Researcher: The target is an Lrp/AsnC family transcriptional regulator from Mangrovicoccus: MEFDLIDRKIVARLMADATIPVGRLAAEVGLSQTPCWKRVQKLKARGVIRAHVAVVDPEAMGFALTVFATVEAPDASAAWQERFARVVAAVPEVMDAYRLAGPTHYLLRLVVRDIAGFDLAAQAIRDALPVRAIIAQFATERVKQASVLPIDTSRH

The starting antibody Fv, numbered sequentially along each chain, is: VH: QVQLVQSGAEVKKPGSSVKVSCKASGGTSSRSIIGWVRQAPGQGLEWVGSVDNEDGKTNYARKFQGRVTITADKSSNIAYMELTSLRFEDTAVYYCARIYRFGNPGVLGNIRLTMAVWGQGTTVTVSS VL: QSALTQPPSASGSPGQSVTISCTGTYNDVGRYNGGSWYQQHAGKVPKLMIFEVIIQYSGVPDRFSGSKSGNTASLTVSGLQAEDEADYYCSSSDSETGNVVFGGGTKLTVL

Predicted starting complex, target first:
């Protein structure tokens, strides 16, 4: 699916600040308000813009620990993969889950209050779903977190 | 593999107290939330309360408020339920269960308690 | 005070499917995806079968499935077997109080 320069500029700007008034957004991308608004609605309808949400500092809310956990499946079965997806979707501490290259490895990013919180969440996964291993790496510092994709907004 | 092993059966007189223990073993986690559920003969399951062994936080069902004390010792991995001023209707099997919190935090109030692993039960008989 | 209503009994023949209902309110069933089902054979301890409305717990056969419509959660047992004869309890929890509510239970008989 291809996007023209104006759509790319709209998406880039909204990723940086979704609260921008439509009049200002329109001026920045070279449109009047109604055409700009229609483009935004079309991007939402197509699922390009999926949500408008607040980005919260986890540490300010007492969630001071990020954990990257590698989960090894016992086998490559589709049944296990479906159960895994359902279980991790139900674990509130899991922020991201990825299937890694290869048949049986997955990566979770958890955000918890402390090690005891991770410990409880990991045990919940082990008890709900057969896993061969969960290997955790505890983040000590968040060096970067970005939500703005490097979309090309140049004319070329 | 978490297992919960409870203390043995108790026979008590009305007005006395009982203290039931629940020891968790076989898991890799020292943190646990332990819930207590009872079942009178021929009856359904009834919630009593819970304790989190990390901070000692408890929740008690309204029916038992004032008569129940639930505690936990993280170092021994044992939880206790003490019920005082026993009555004949307190005759029941008392189960402990390991609780996990599941849900979708993006929906307010959508974090739910699930009793995943159950102890074998402790029969408490109150008779004169 | 919230209460979960289950039929007191259900029955089916081997190989058939049976559905057990659990009706509550918007605040204990309809609003949330957090319903659980427990199986208890006579004289045995309860066993978690389904959590989060639809998720089979570890070791639970796929023939046990859960669903929800409005304020009613349902457990469906397909391909009935003699060992499925047991009591079945639904539950919900109140995240504000940390308390759990159980349904009254349904005795499933395999004919």
């Amino acid at each position: 699916m291809e996007f023209d320069l104006i759509d790319r500029k709209i998406v880039a700007r909204l990723m940086a600040d979704a609260t921008i008034p439509v009049g200002r957004l329109a001026a920045e991308v070279g449109l009047s308000q109604t055409p700009c608004w229609k483009r935004v609605q079309k991007l939402k309808a197509r699922g390009v813009i999926r949500a408008h949400v607040a980005v919260v500092d986890p540490e300010a809310m007492g969630f001071a620990l990020t954990v990257f956990a590698t989960v090894e499946a016992p086998d490559a079965s589709a049944a296990w993969q479906e159960r895994f997806a359902r279980v991790v979707a139900a674990v509130p501490e899991v922020m991201d889950a990825y299937r890694l290259a290869g048949p049986t490895h997955y990566l979770l990013r958890l955000v918890v209050r402390d090690i005891a919180g991770f410990d409880l969440a990991a045990q919940a996964i082990r008890d709900a779903l057969p896993v061969r291993a969960i290997i955790a790496q505890f983040a000590t510092e968040r060096v970067k977190q970005a939500s703005v994709l490097p979309i090309d907004t140049s004319r070329h | 593999q978490v297992q919960l092993v409870q203390s043995g059966a108790e026979v008590k007189k009305p007005g006395s107290s009982v203290k039931v223990s629940c020891k968790a073993s076989g898991g890799t986690s020292s943190r646990s939330i332990i819930g207590w559920v009872r079942q009178a003969p021929g009856q359904g399951l009834e919630w009593v309360g819970s304790v989190d062994n990390e901070d000692g936080k408890t929740n008690y069902a309204r029916k038992f408020q004032g008569r129940v004390t639930i505690t936990a010792d993280k170092s021994s991995n044992i939880a206790y339920m003490e019920l005082t001023s026993l009555r004949f209707e307190d005759t029941a099997v008392y189960y402990c269960a390991r609780i996990y919190r599941f849900g979708n935090p993006g929906v307010l109030g959508n974090i739910r308690l699930t009793m995943a692993v159950w102890g074998q039960g402790t029969t408490v008989t109150v008779s004169s | 005070q919230s209460a979960l209503t289950q039929p007191p009994s259900a029955s089916g023949s081997p190989g058939q499917s049976v559905t057990i209902s659990c009706t509550g309110t918007y605040n204990d069933v309809g609003r949330y995806n957090g319903g659980s089902w427990y199986q208890q054979h006579a004289g045995k301890v309860p066993k978690l079968m389904i959590f989060e409305v639809i998720i089979q717990y570890s070791g639970v056969p796929d023939r046990f499935s859960g669903s929800k419509s409005g304020n009613t959660a349902s457990l469906t047992v397909s391909g009935l077997q003699a060992e499925d004869e047991a009591d079945y309890y639904c539950s919900s929890s109140d995240s504000e109080t940390g308390n759990v509510v159980f349904g009254g239970g349904t005795k499933l008989t395999v004919l």

Modeller: Every structure and change in binding described here is predicted, not measured.

Researcher: What happens with R to Q at heavy position 98, I to L at heavy 111 and E to L at light 52?

Modeller: That mutant comes out far behind in the prediction. In the parent, heavy R98 grazes target Q123 and D127, heavy I111 rests on target P92, and light E52 on target A90. The mutant has no reliable placement, so the cause is unclear.

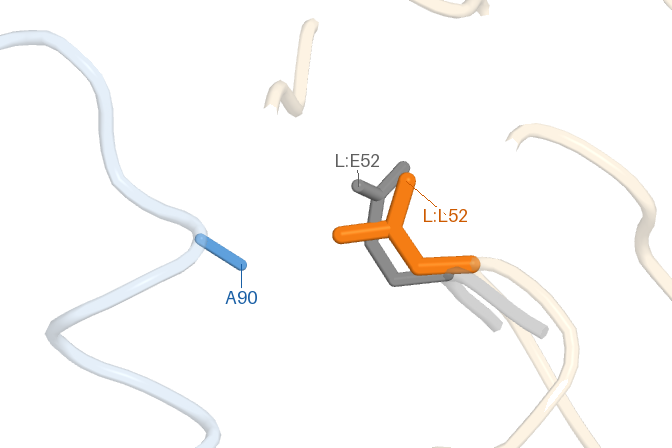
E to L at light 52 beside target A90, with the old side chain gray, the new one orange and target residues blue. In every panel, a dashed line is a polar contact in that particular model; the text counts only contacts that most of the models share.

Researcher: And S to H at heavy 29, P to E at heavy 105 and E to W at light 52?

Modeller: The prediction puts it far behind. The parent's heavy S29 hydrogen-bonds to target D119, and heavy P105 lies against target P92. Larger side chains might crowd these spots, but there is no dependable structure to check.

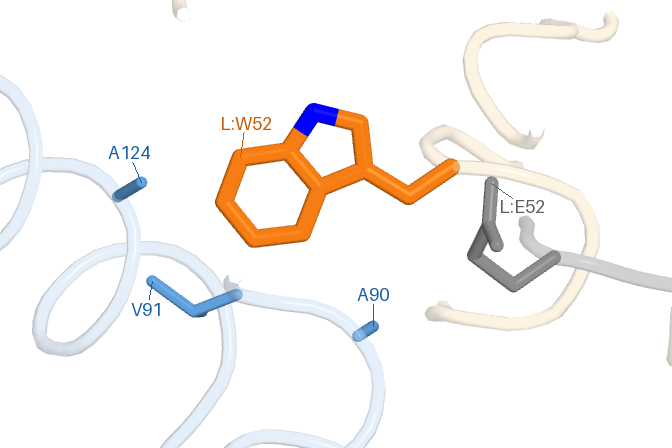
E to W at light 52, with target A90, V91 and A124.

Researcher: What about Y to P at light 57 alone?

Modeller: It falls far behind, with no settled predicted pose. This CDR-L2 tyrosine covers target D127 and A128 and hydrogen-bonds to the D127 backbone. Proline lacks the aromatic ring and hydroxyl, which this parent may depend on.

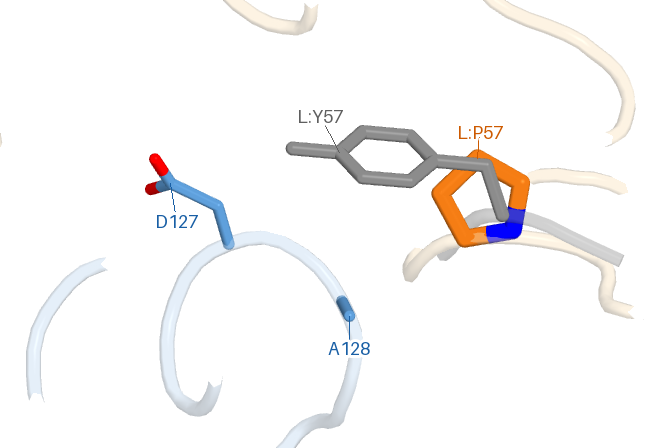
Y to P at light 57, with target D127 and A128.

Researcher: Take three heavy mutations: R to S at 31, I to P at 99 and Y to N at 100.

Modeller: Together they come out far behind in the prediction. Heavy R31 normally lies on target A116 and L120, heavy I99 brushes L120, and heavy Y100 spans target L120, Q123, A124 and D127. The mutant's position is too uncertain to show which change matters.

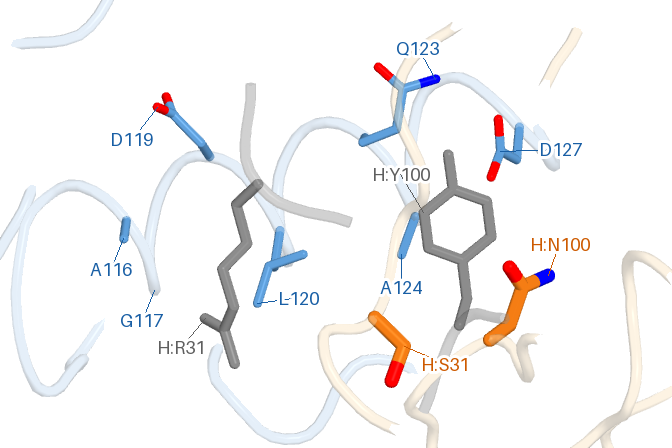
Y to N at heavy 100 and R to S at heavy 31, near target A116, L120, Q123 and D127.

Researcher: And Y to N at heavy 100 by itself?

Modeller: This comes out ahead in the prediction and becomes the parent. The CDR-H3 asparagine gives up target L120 and Q123 but still touches A124 and hydrogen-bonds to D127. Heavy R98 and the heavy R31 backbone now hydrogen-bond to target Q123, suggesting that the smaller residue makes room for its neighbours. An unfavorable approach between heavy E54 and target D114, both acidic, also disappears.

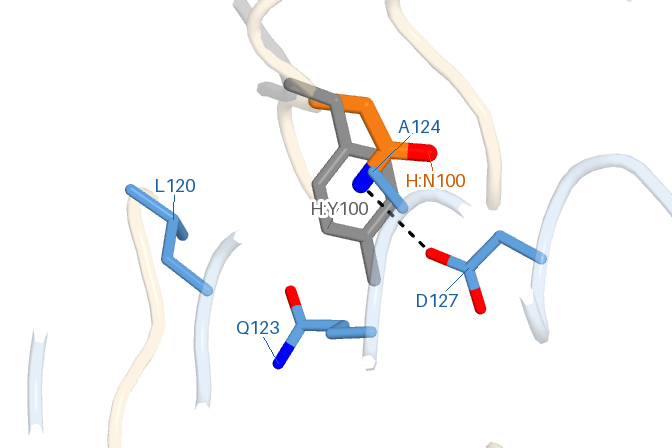
Y to N at heavy 100, with target L120, Q123, A124 and D127.

Researcher: How does F to L at light 51 fare?

Modeller: It trails the parent in the prediction. The framework phenylalanine sits against target A128, whereas leucine makes no lasting contact, and light I55 loses target V87. The ring probably supplies the reach this nonpolar patch needs.

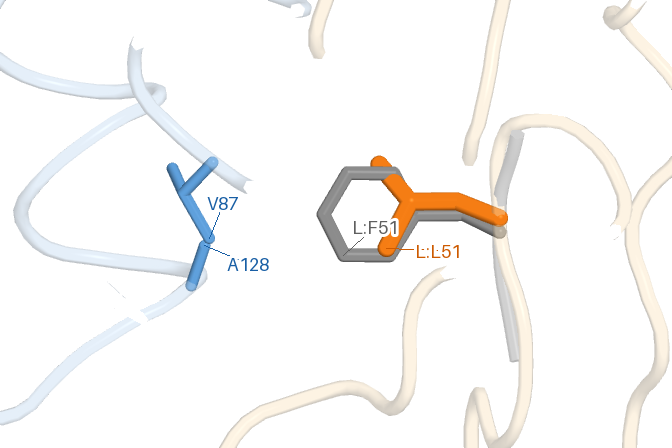
F to L at light 51, with target V87 and A128.

Researcher: Suppose the heavy chain takes R to S at 31, I to P at 99 and R to N at 112.

Modeller: The prediction leaves it far behind, without a trustworthy pose. In the parent, heavy R31 hydrogen-bonds to target Q123 and the A116 backbone, heavy I99 skims Q123, and heavy R112 has no regular contact. Proline could distort the base of CDR-H3, but its effect is not isolated.

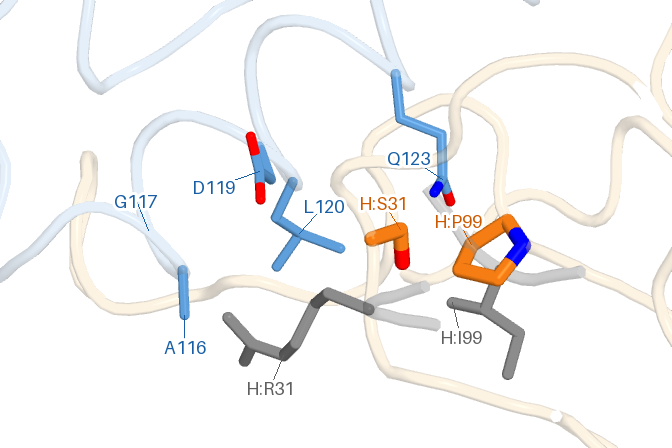
R to S at heavy 31 and I to P at heavy 99, overlaid on the parent's pose near target A116, L120 and Q123.

Researcher: What does N to R at heavy 100 do?

Modeller: It comes out far behind in the prediction. Arginine turns the hydrogen bond with target D127 into a salt bridge and reaches target Q123, but heavy R98 loses Q123, and light Q56 loses its hydrogen bond to target R86. Like tyrosine, a long side chain here seems to compete with heavy R98.

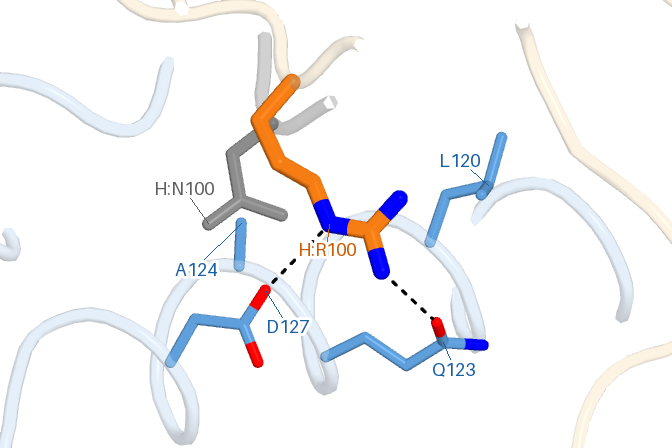
N to R at heavy 100, with target L120, Q123, A124 and D127.

Researcher: And R to H at heavy 98?

Modeller: The mutant lands behind in the prediction. Arginine hydrogen-bonds to target Q123 and forms a salt bridge with D127, while the shorter, mostly neutral histidine only grazes them. Hydrogen bonds from heavy R31 and light Q56 go too. Length and positive charge both appear useful here.

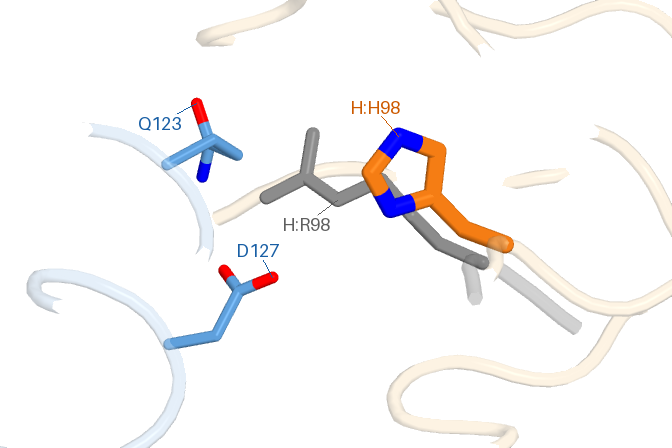
R to H at heavy 98, with target Q123 and D127.

Researcher: Consider R to Q at heavy 101, F to W at heavy 102 and S to D at light 58.

Modeller: In the prediction, that comes out behind. Tryptophan extends phenylalanine's patch of target A90, V91 and A124 to V87 and A128, and light D58 keeps the backbone bond to target A128 while reaching L129. However, heavy 101 loses its faint contacts around target E93, heavy I111 leaves target P92, and light Q56 loses its bond to target R86. These losses may outweigh the added packing.

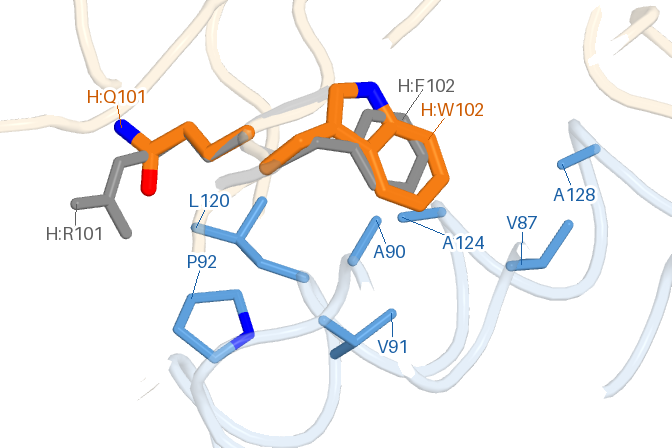
F to W at heavy 102 and R to Q at heavy 101, near target V87, A90, V91, P92, A124 and A128.

Researcher: What about A to K at heavy 116?

Modeller: It drops far behind, with no reliable predicted arrangement. The alanine fits against target D127. Lysine would complement that charge, but may be too long for a spot already served by heavy R98 and N100.

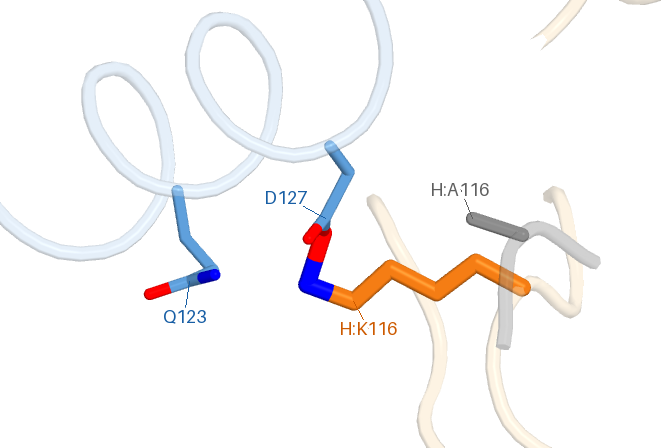
A to K at heavy 116, with target Q123 and D127.

Researcher: How about E to H at heavy 54, N to R at heavy 104 and I to D at light 54?

Modeller: The prediction puts this mutant ahead, and it becomes the parent. Heavy 54 still rests on target A116, heavy R104 newly brushes target A89, and light 54 remains marginal to target R86, while light I55 loses target V87. Removing an acid near target D114 and adding one near R86 could help, but the contacts do not explain the gain.

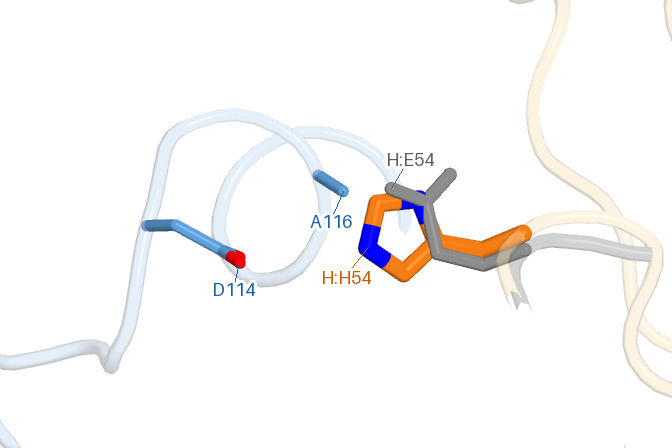
E to H at heavy 54, with target D114 and A116.

Researcher: Does G to R at heavy 106 change anything?

Modeller: It comes out about level in the prediction, so the parent stays. Neither residue keeps in touch with the target, which probably explains the tolerance.

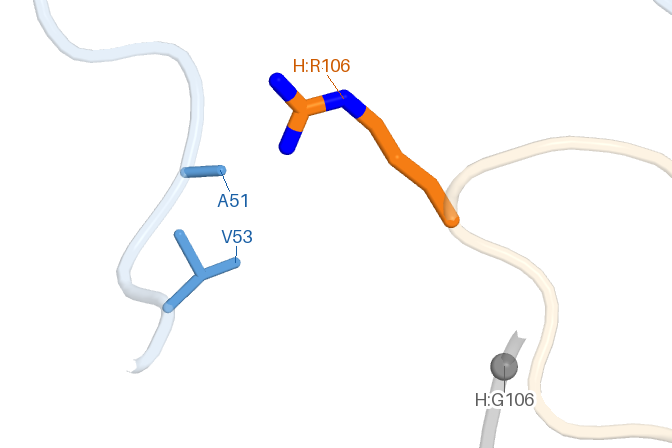
G to R at heavy 106, with the parent overlaid on the mutant's pose near target A51 and V53.

Researcher: What if the heavy chain has R to H at 31, R to Q at 98 and I to V at 99?

Modeller: That finishes far behind in the prediction. Heavy H31 keeps target A116 and L120 but loses the bond to Q123, and heavy V99 makes no steady contact. Heavy Q98 offers target D127 a hydrogen bond in place of a salt bridge. Light V60 and D62 also release target R83. This fits a preference for arginine at heavy 98, without isolating it.

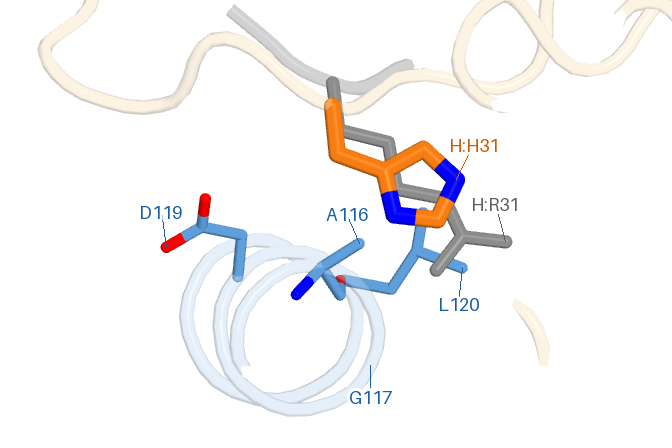
R to H at heavy 31, with target A116, G117, D119 and L120.

Researcher: And Y to P at light 57 on the current parent?

Modeller: Here the two come out roughly even in the prediction, and tyrosine stays. Proline loses target D127 but keeps A128, and its backbone hydrogen-bonds to target R83. Heavy V117 picks up D127, and light S58 shifts toward target L129 and P130. This parent seems able to compensate where the starting design cannot.

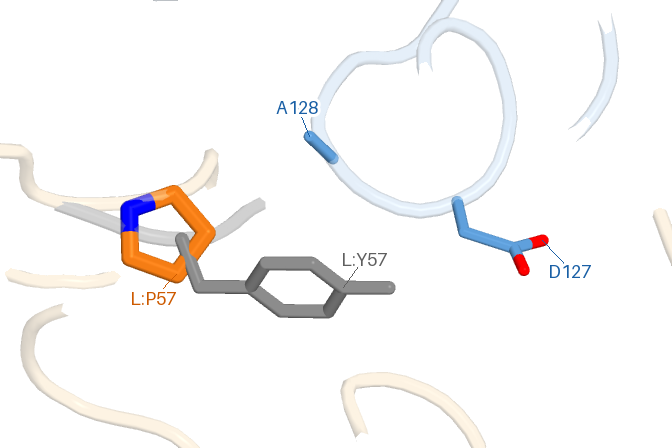
Y to P at light 57, with target D127 and A128.

Researcher: Take R to S at heavy 31, D to Y at heavy 52 and Y to F at light 57.

Modeller: This mutant comes out ahead in the prediction and is the new parent. Heavy S31 keeps only target A116, while heavy Y52 reaches target L120, which aspartate does not. Light F57 still covers target D127 and A128 without the hydroxyl's bond. Heavy H54 gains a hydrogen bond to target D114, though heavy R98 loses its own to Q123. The new tyrosine may take over L120 from heavy R31, but the credit cannot be divided.

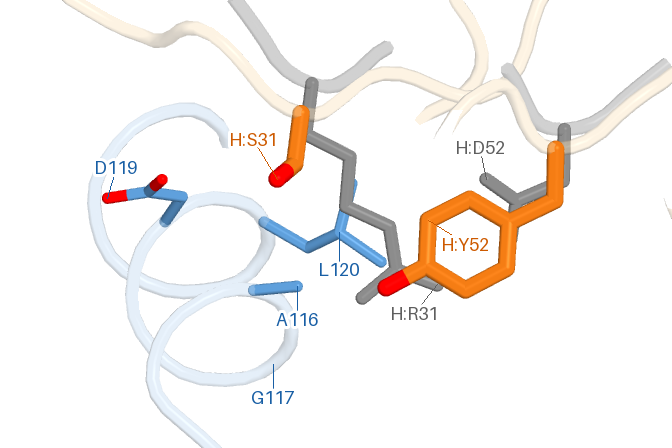
R to S at heavy 31 and D to Y at heavy 52, with target A116, G117, D119 and L120.

Researcher: What about Y to W at heavy 52, I to P at light 55 and F to Y at light 57?

Modeller: It slips behind in the prediction. Tryptophan touches target A116 as well as L120, proline keeps target R86, and tyrosine restores the bond to the target D127 backbone. Yet heavy H54 loses its bond to target D114, and light Q56 leaves target R83. The larger ring may nudge heavy H54 aside, though any of the mutations could contribute.

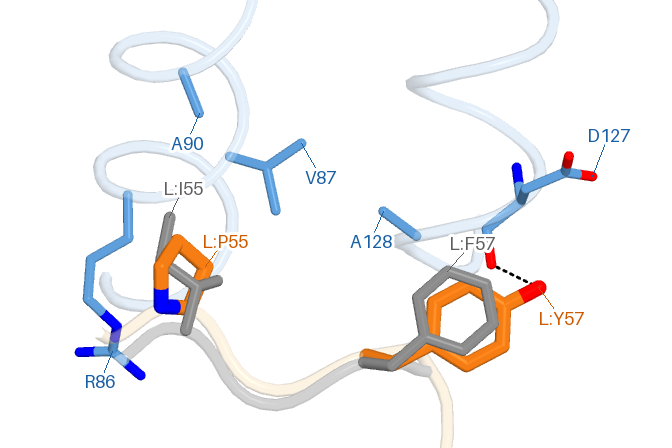
F to Y at light 57 and I to P at light 55, with target R86, V87, A90, D127 and A128.

Researcher: Which design is best overall?

Modeller: The one carrying heavy S31, Y52, H54, N100 and R104 with light D54 and F57. It comes out far ahead of the start in the prediction, with a confidently modelled interface: VH: QVQLVQSGAEVKKPGSSVKVSCKASGGTSSSSIIGWVRQAPGQGLEWVGSVYNHDGKTNYARKFQGRVTITADKSSNIAYMELTSLRFEDTAVYYCARINRFGRPGVLGNIRLTMAVWGQGTTVTVSS VL: QSALTQPPSASGSPGQSVTISCTGTYNDVGRYNGGSWYQQHAGKVPKLMIFEVDIQFSGVPDRFSGSKSGNTASLTVSGLQAEDEADYYCSSSDSETGNVVFGGGTKLTVL

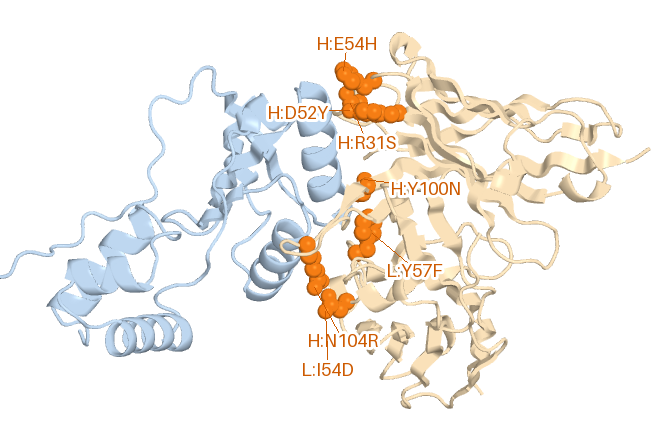
The final complex, with the target pale blue, the binder pale orange and side chains that differ from the start as orange spheres.

Researcher: So what does this target want from a binder?

Modeller: The predictions favor a close fit along the target helix bearing Q123 and D127, with arginine at heavy 98, a compact polar asparagine at heavy 100 and a small alanine at heavy 116. Nonpolar target patches are covered by rings: heavy F102 on A90, V91 and A124, light F51 and F57 on A128, and heavy Y52 on L120, although only light F51 has clear support from a single mutation in an improved parent.

Around these, heavy G103 and light S58 make backbone bonds to target A90 and A128. Heavy H54 bonds to target D114, heavy R101 pairs with target E93, and light D62 with target R83.

The predictions argue against long side chains at heavy 100 or 116 and against shortening heavy 98 or light 51. Proline at heavy 99 and replacements for light E52 are suspect, but appear only in combinations. An added contact, even a salt bridge, is not favored when it costs the neighbouring residues theirs.